The target is 2-C-methyl-D-erythritol 2,4-cyclodiphosphate synthase from Pseudomonadota.

Target sequence: MRIGQGFDVHKFGGEGPVRIGGIDIPYEQGLLAHSDGDVLLHALTDAFLGAIGEGDIGQWFPDNDPQYKNADSAVLLTEVYARVQALGWQTANIDLTLICEAPKVNPHRAAIKTRVAELLQLPEGQVNIKASTTEKLGFTGRKEGIAALAVVLLVAA

Starting minibinder: GSAFAKLSPALRRRLERLRENGDISAAELLQLLSELQEQYFLLASDADPDPSPEEIERKAKEFARSFSFDADPREAVRAMLERALAAFERLS

The predicted pose of the binder on its target:
């Protein structure tokens, strides 16, 4: 079996909504990014790349490559997942954590779970999503941005 | 003074038990790694002097390194724990 971990952060900026886990969540600001700013799908993509030992999202999808400008993070995730499956892995479990003071994520957890499971063609019971705060610590505590954490467990197909 | 001492007593007890006995379910291991990732982020964010978002990101990504259990799940778990504990020590 393989375990991968991923992490990403984005600062708030521009107009809302924020895109998280493939869905739009209402908020007065968006996230600053070269892509659609989906911090959760980016962390998840990094977790899969780490699990197969094939670098990180920046190596696969460089910011200076025009073919990935404004890329849909769901497309990036599914491209990496196709590689994971081609190597003979299947996903056993996914554990996702969003760290932000705002927006409120809890009302959207079921929708995020469903969307992630749909993108990866997994039963929803294999995807977990949690929301947490840093108790006013650091840039997330100051409402300057959002952090996302991902852990994936792969087993041989 | 180490960052390890700032972890909750319950989490420290879980880590000590795992160091002594390498047995852990896949579900428990996933949950433990998620919790350690979150605690590492919290402690890195609470550093003095106040770290930049870029410094926190770099440290958190370094902590989030992946490993394989292909050869021996118990040995891979022990290696993961050693790397995690070393990372917490470096925060101090």
């Amino acid at each position: 079996m393989r375990i991968g971990q991923g992490f990403d952060v984005h600062k708030f900026g521009g107009e809302g909504p924020v895109r998280i886990g493939g869905i739009d969540i209402p908020y007065e600001q968006g996230l600053l990014a070269h892509s659609d700013g989906d911090v959760l799908l980016h962390a998840l993509t990094d977790a899969f790349l780490g699990a197969i030992g094939e670098g990180d999202i920046g190596q696969w999808f460089p910011d200076n490559d025009p073919q990935y400008k404004n890329a849909d993070s769901a497309v990036l995730l599914t491209e990496v997942y196709a590689r994971v499956q081609a190597l003979g892995w299947q996903t056993a479990n996914i554990d996702l954590t969003l760290i932000c003071e705002a927006p409120k994520v809890n009302p959207h957890r079921a929708a995020i779970k469903t969307r992630v499971a749909e993108l990866l063609q997994l039963p929803e019971g294999q995807v977990n999503i949690k929301a947490s705060t840093t108790e006013k610590l650091g840039f997330t505590g100051r409402k300057e941005g959002i952090a996302a954490l991902a852990v994936v467990l792969l087993v041989a197909a | 003074g180490s960052a390890f001492a700032k972890l909750s007593p319950a989490l420290r007890r879980r880590l000590e038990r795992l160091r002594e006995n390498g047995d852990i379910s896949a579900a428990e291991l996933l949950q433990l790694l998620s919790e350690l990732q979150e605690q590492y982020f919290l402690l890195a964010s609470d550093a003095d002097p106040d770290p930049s978002p870029e410094e926190i990101e770099r440290k958190a990504k370094e902590f989030a390194r992946s490993f394989s259990f292909d050869a021996d799940p118990r040995e891979a778990v022990r290696a993961m724990l050693e790397r995690a504990l070393a990372a917490f020590e470096r925060l101090s």

All structures and outcomes here are computed rather than measured, and the real proteins may behave differently.

The first mutant, Leu29Lys/Glu38Phe, is predicted to be severely damaging. In the starting binder, Leu29 of helix 2 rests against target Ile3, and Glu38 hydrogen-bonds to target Ser132. A charge beside isoleucine, or a bulky ring in place of a polar partner for serine, could each be costly, but the mutant cannot be placed reliably enough to tell. The starting design is kept.

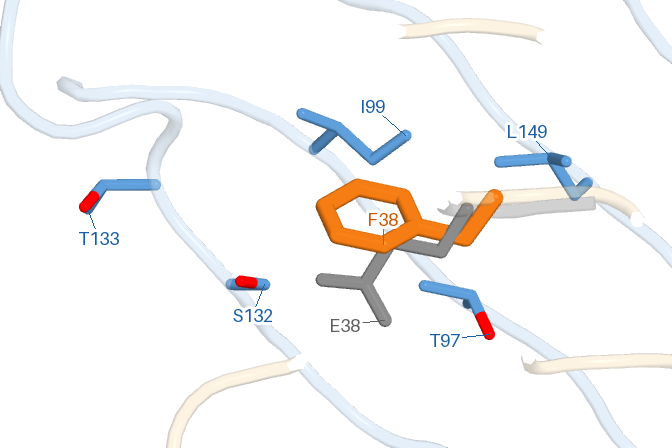
Glu38Phe beside target Thr97, Ile99, Ser132 and Leu149, with the old side chain gray, the new one orange and target residues blue. Only one of the repeated predictions is pictured each time, with dashes for its possible hydrogen bonds; a bond that most other predictions lack is treated as absent in the text.

Glu54Lys/Ala60Lys is far less likely to bind than the starting design, by the model, and is discarded. On binder helix 3, Glu54 originally forms a salt bridge with target Lys11, and Ala60 lies against target Phe7. The mutant has no dependable binding geometry. Plausibly, one new lysine repels Lys11 or the other forces a charge against the aromatic ring.

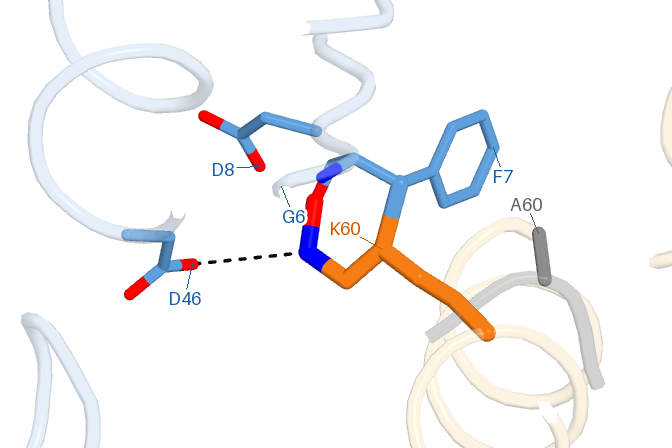
Ala60Lys with target Gly6, Phe7, Asp8 and Asp46.

Ser45Leu/Pro73Ser is predicted to stabilize the complex. Binder Ser45 only grazes target Gly138, whereas leucine reaches Thr134, Leu137, Gly138 and Phe139. Ser73 gives up the proline's contact with target Met1, but binder Ala71 now meets Met1 and pairs with its backbone. Binder Ser68 gains a hydrogen bond to the backbone of target Gly50, while Gln37 loses one to target Gly6. Covering a largely nonpolar patch with leucine is an attractive explanation, although the loop change may also contribute. Both replacements are carried forward.

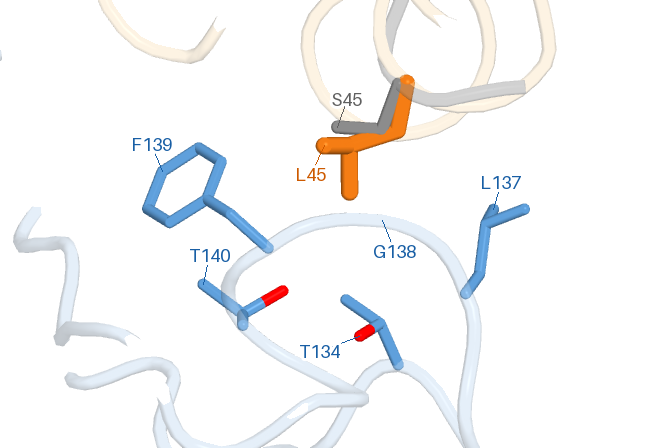
Ser45Leu among target Thr134, Leu137, Gly138, Phe139 and Thr140.

Added to this design, Leu30Met/Pro53Met is predicted to be advantageous. Binder Met30 keeps the leucine's contacts with target Asn93, Val151 and Leu153, and trades Asp95 for Ile94 and Val152. Binder Met53 touches target Lys11 and Phe139, as proline did, and extends to Val9 and Glu144. Long, flexible side chains may follow these surfaces more closely, though their separate contributions are unknown. This mutant becomes the best design so far.

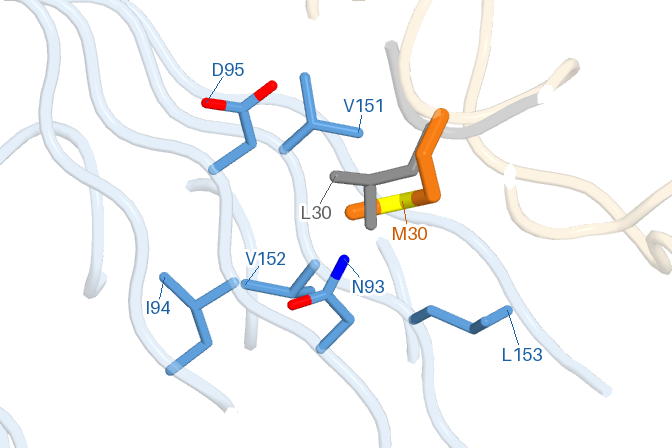
Leu30Met against target Asn93 to Asp95 and Val151 to Leu153.

With Gln37Ser/Glu57Ser, the modelled likelihood of binding hardly changes. Binder Ser37 still touches target Leu149 and hydrogen-bonds to Gln5. Binder Ser57 stays against target Val9 and removes a negative charge near Asp8. Elsewhere, binder Ser34 loses its hydrogen bond to target Lys130, so gains and losses may cancel. Neither replacement is kept.

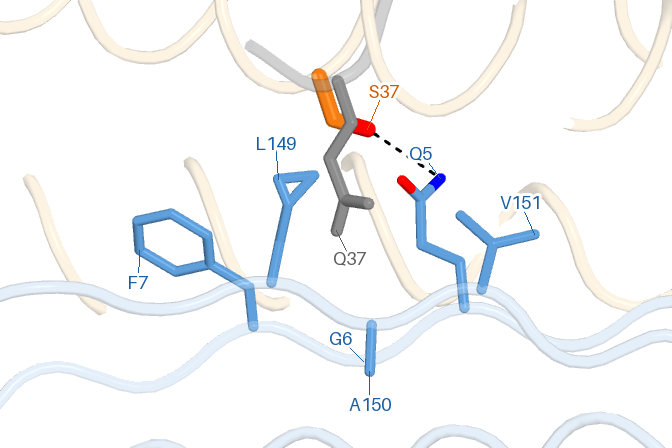
Ser37 in place of Gln37, with target Gln5 to Phe7 and Leu149 to Val151.

Leu33Ala/Phe69Gly is more likely to bind than the best design so far, by the model. Binder Ala33 touches target Val151, where leucine touched Ile3 and Gln5. Gly69 loses the ring's packing against target Ile3 but preserves the hydrogen bond between their backbones. Binder Gln37 regains its bond to the backbone of target Gly6, and the backbone of binder Phe67 bonds to target Gln5, although Ser68 loses its bond to target Gly50. The smaller side chains perhaps let helix and loop settle against the target strand. Both are carried forward.

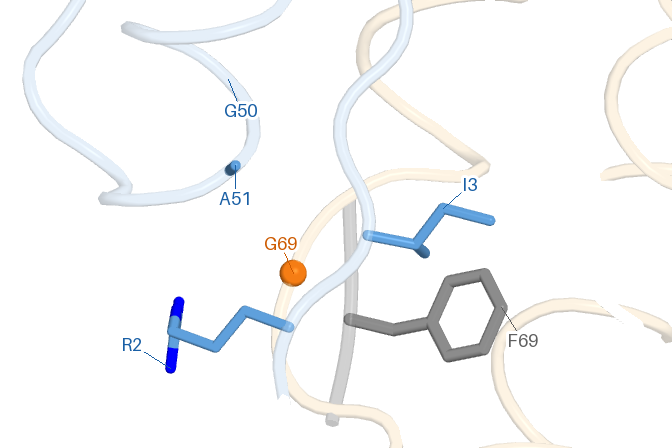
Phe69Gly near target Arg2, Ile3, Gly50 and Ala51.

Leu42Met/Glu57Ser is predicted to be tolerated, without benefit. Methionine at binder position 42 meets target Thr134 just as leucine does. Ser57 removes the like charge near target Asp8 but nearly loses touch with Val9, and binder Glu54 gains a salt bridge to target Lys11. The apparently better charge pairing brings no net gain, and the mutant is set aside.

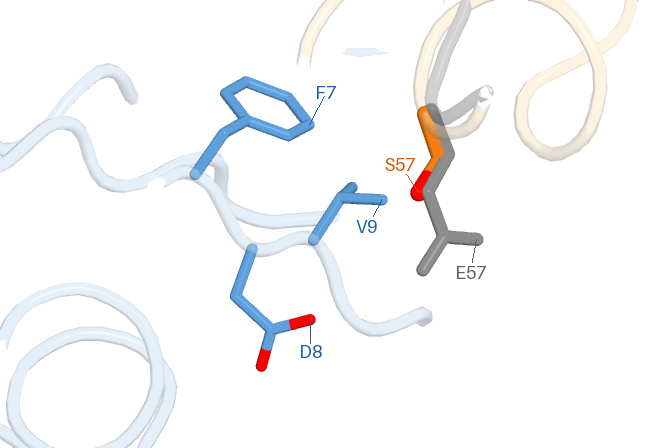
Glu57Ser beside target Phe7, Asp8 and Val9.

The model finds Asp46Ala/Asp72Glu neutral. Binder residue 46 leans on target Leu137 as either aspartate or alanine, suggesting that this contact needs no carboxylate. In the binder loop, Glu72 maintains the aspartate's hydrogen bond to the backbone of target Met1. The best design so far is unchanged.

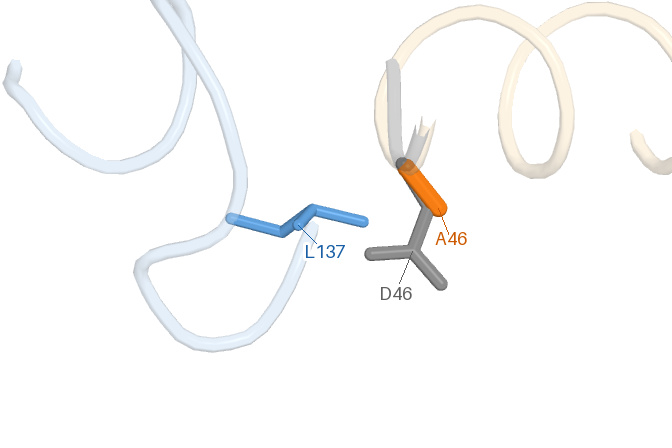
Binder Asp46Ala next to target Leu137.

Met53Pro/Gly69Phe, which restores two starting residues, is predicted to destabilize the complex. Binder Pro53 retains target Lys11 and Phe139 but no longer reaches Val9. Phe69 lies against target Ile3, and their backbone hydrogen bond disappears. Also lost are bonds from binder Gln37 to target Gly6 and from binder Phe67 and Ser68 to target Gln5. Reduced packing at 53, a disturbed loop, or both could be responsible. Phenylalanine allowed the Ile3 backbone bond in an earlier design, so its effect seems to depend on its surroundings. Met53 and Gly69 stay.

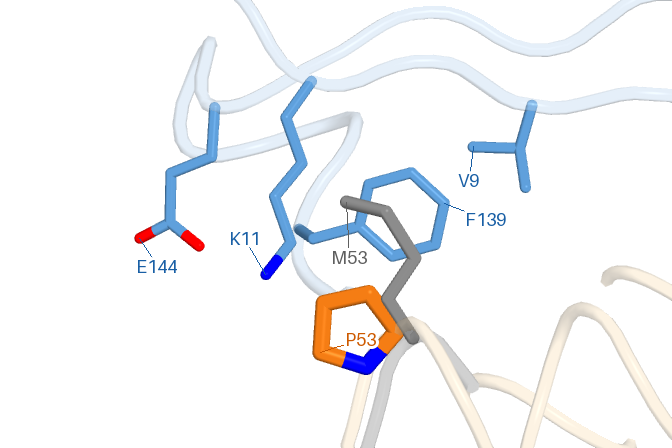
Met53Pro with target Val9, Lys11, Phe139 and Glu144.

Ala10Ser/Ala60Met leaves the predicted stability of the complex about the same and is not adopted. Binder position 10, in helix 1, makes no lasting target contact with either residue. Met60 rests on target Phe7 as alanine does, while binder Lys61 loses contact with that ring. Since methionine fits, size alone is unlikely to explain the earlier result with the mutant containing Ala60Lys.

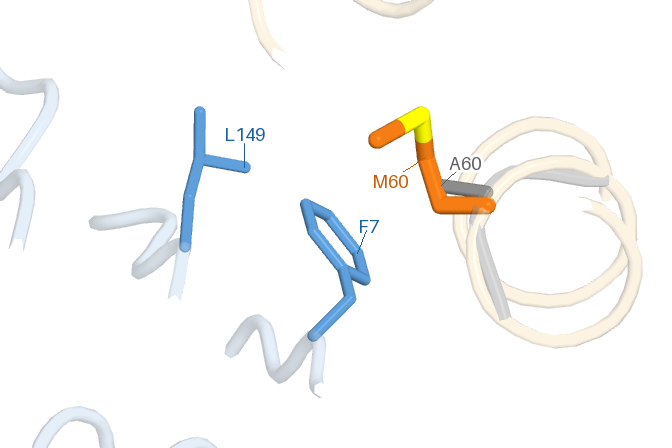
Ala60Met beside target Phe7 and Leu149.

Ser68Ala/Asp70Met is about as likely to bind as the best design so far, by the model. Binder Ser68 hydrogen-bonds to the backbone of target Gln5 and touches Gly50, whereas alanine only brushes this region. Binder residue 70 remains at the fringe of target Met1 and Arg2. The serine's bond appears dispensable, but neither replacement is kept.

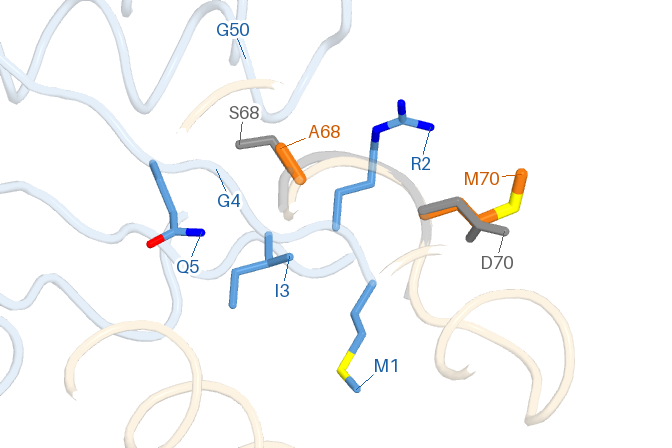
Ser68Ala/Asp70Met along target Met1 to Gln5 and Gly50.

Ser68Ala/Arg74Lys is predicted to be tolerated, with no advantage. Ala68 again forfeits the bond to target Gln5, and position 74 in binder helix 4 has no persistent target contact as arginine or lysine. This strengthens the inference that the Ser68 hydroxyl adds little. The mutant is not carried forward.

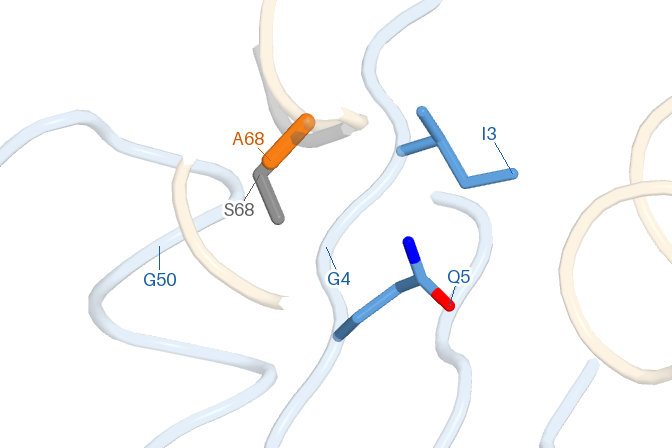
Ser68Ala near target Ile3, Gly4, Gln5 and Gly50.

For Asp50Glu/Phe67Ile, the prediction is essentially unchanged. Binder Glu50 preserves the salt bridge with target Arg142, and Ile67 preserves both the packing and the backbone hydrogen bond with target Gln5. Binder Gln37 switches its backbone partner from target Gly6 to Ala150. Each replacement retains the old residue's acidic or nonpolar character, which probably accounts for the tolerance. Asp50 and Phe67 remain.

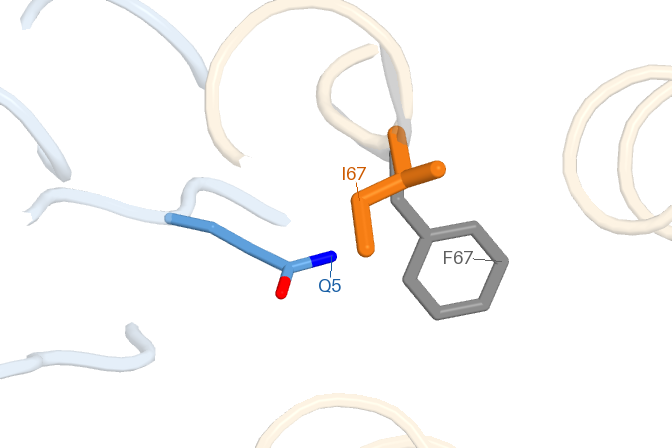
Phe67Ile beside target Gln5.

Glu38Lys/Glu54Asn is predicted neither to stabilize nor to destabilize the complex, and is set aside. Despite its reversed charge, binder Lys38 still hydrogen-bonds to target Ser132, though it leaves Leu149. Binder Glu54 is only marginally in contact with target Lys11 here, and asparagine finds no steady partner. Neither position seems to require a negative charge in this design.

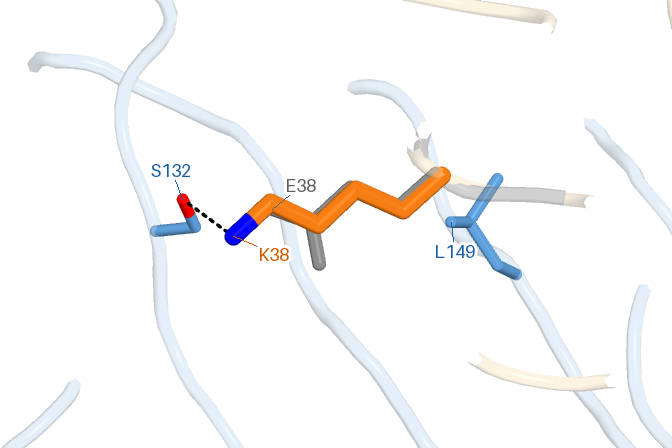
Glu38Lys with target Ser132 and Leu149.

Ala33Gly/Asp70Gly makes no appreciable difference in the model. Binder Gly33 largely loses the alanine's contact with target Val151, and residue 70 still only skims target Met1 and Arg2. Binder Gln37 exchanges its bond to target Gly6 for bonds to Gln5 and the Ala150 backbone, while binder Glu54 pairs with target Lys11. These may offset the lost packing. Neither glycine is adopted.

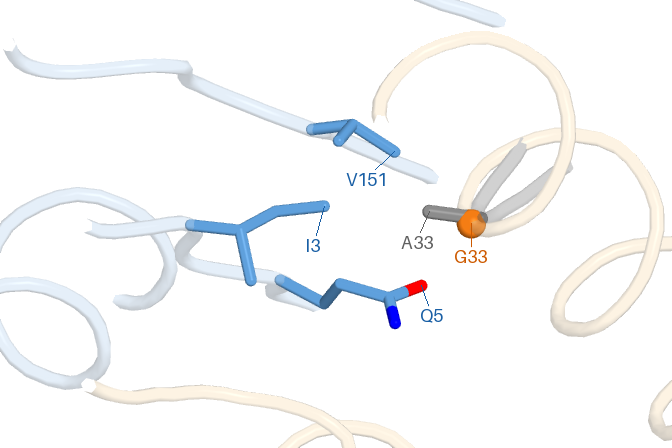
Ala33Gly facing target Ile3, Gln5 and Val151.

The best design overall carries Leu30Met/Leu33Ala/Ser45Leu/Pro53Met/Phe69Gly/Pro73Ser. By the model, it is far more likely to bind than the starting design, and its interface is predicted with confidence.

Final sequence: GSAFAKLSPALRRRLERLRENGDISAAELMQLASELQEQYFLLALDADPDPSMEEIERKAKEFARSFSGDADSREAVRAMLERALAAFERLS

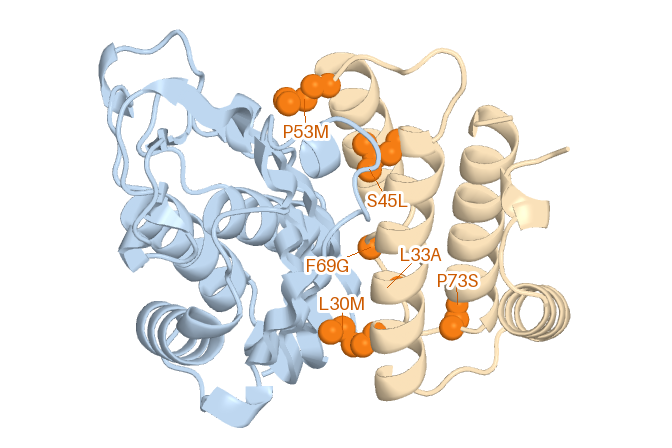
The final complex, with the target pale blue, the binder pale orange and side chains that differ from the start as orange spheres.

The predictions favor a binder that covers the target's strands and the patch around its Phe139 with nonpolar side chains. Binder Leu29 meets target Ile3, Met30 meets target Val151 and Leu153, and Phe41 sits among target Phe7, Ile99, Phe139 and Ala147. Binder Leu45 and Met53 both reach target Phe139. Small residues are favored at binder positions 33 and 69, with the backbones of Gly69 and Ala71 pairing with target Ile3 and Met1. Because the replacements came in pairs, these individual preferences remain inferences.

Polar contacts complete the modelled interface: binder Ser34 with target Asp95 and Lys130, Gln37 with the target backbone, a long polar residue at 38 with target Ser132, and an acid at 50 with target Arg142. Binder positions 42, 46, 57, 67, 68 and 70 accept the replacements tried without gain. The predictions argue against restoring Pro53 and Phe69 together, and most strongly against Leu29Lys/Glu38Phe and Glu54Lys/Ala60Lys, each of which puts a lysine where a nonpolar binder residue meets target Ile3 or Phe7.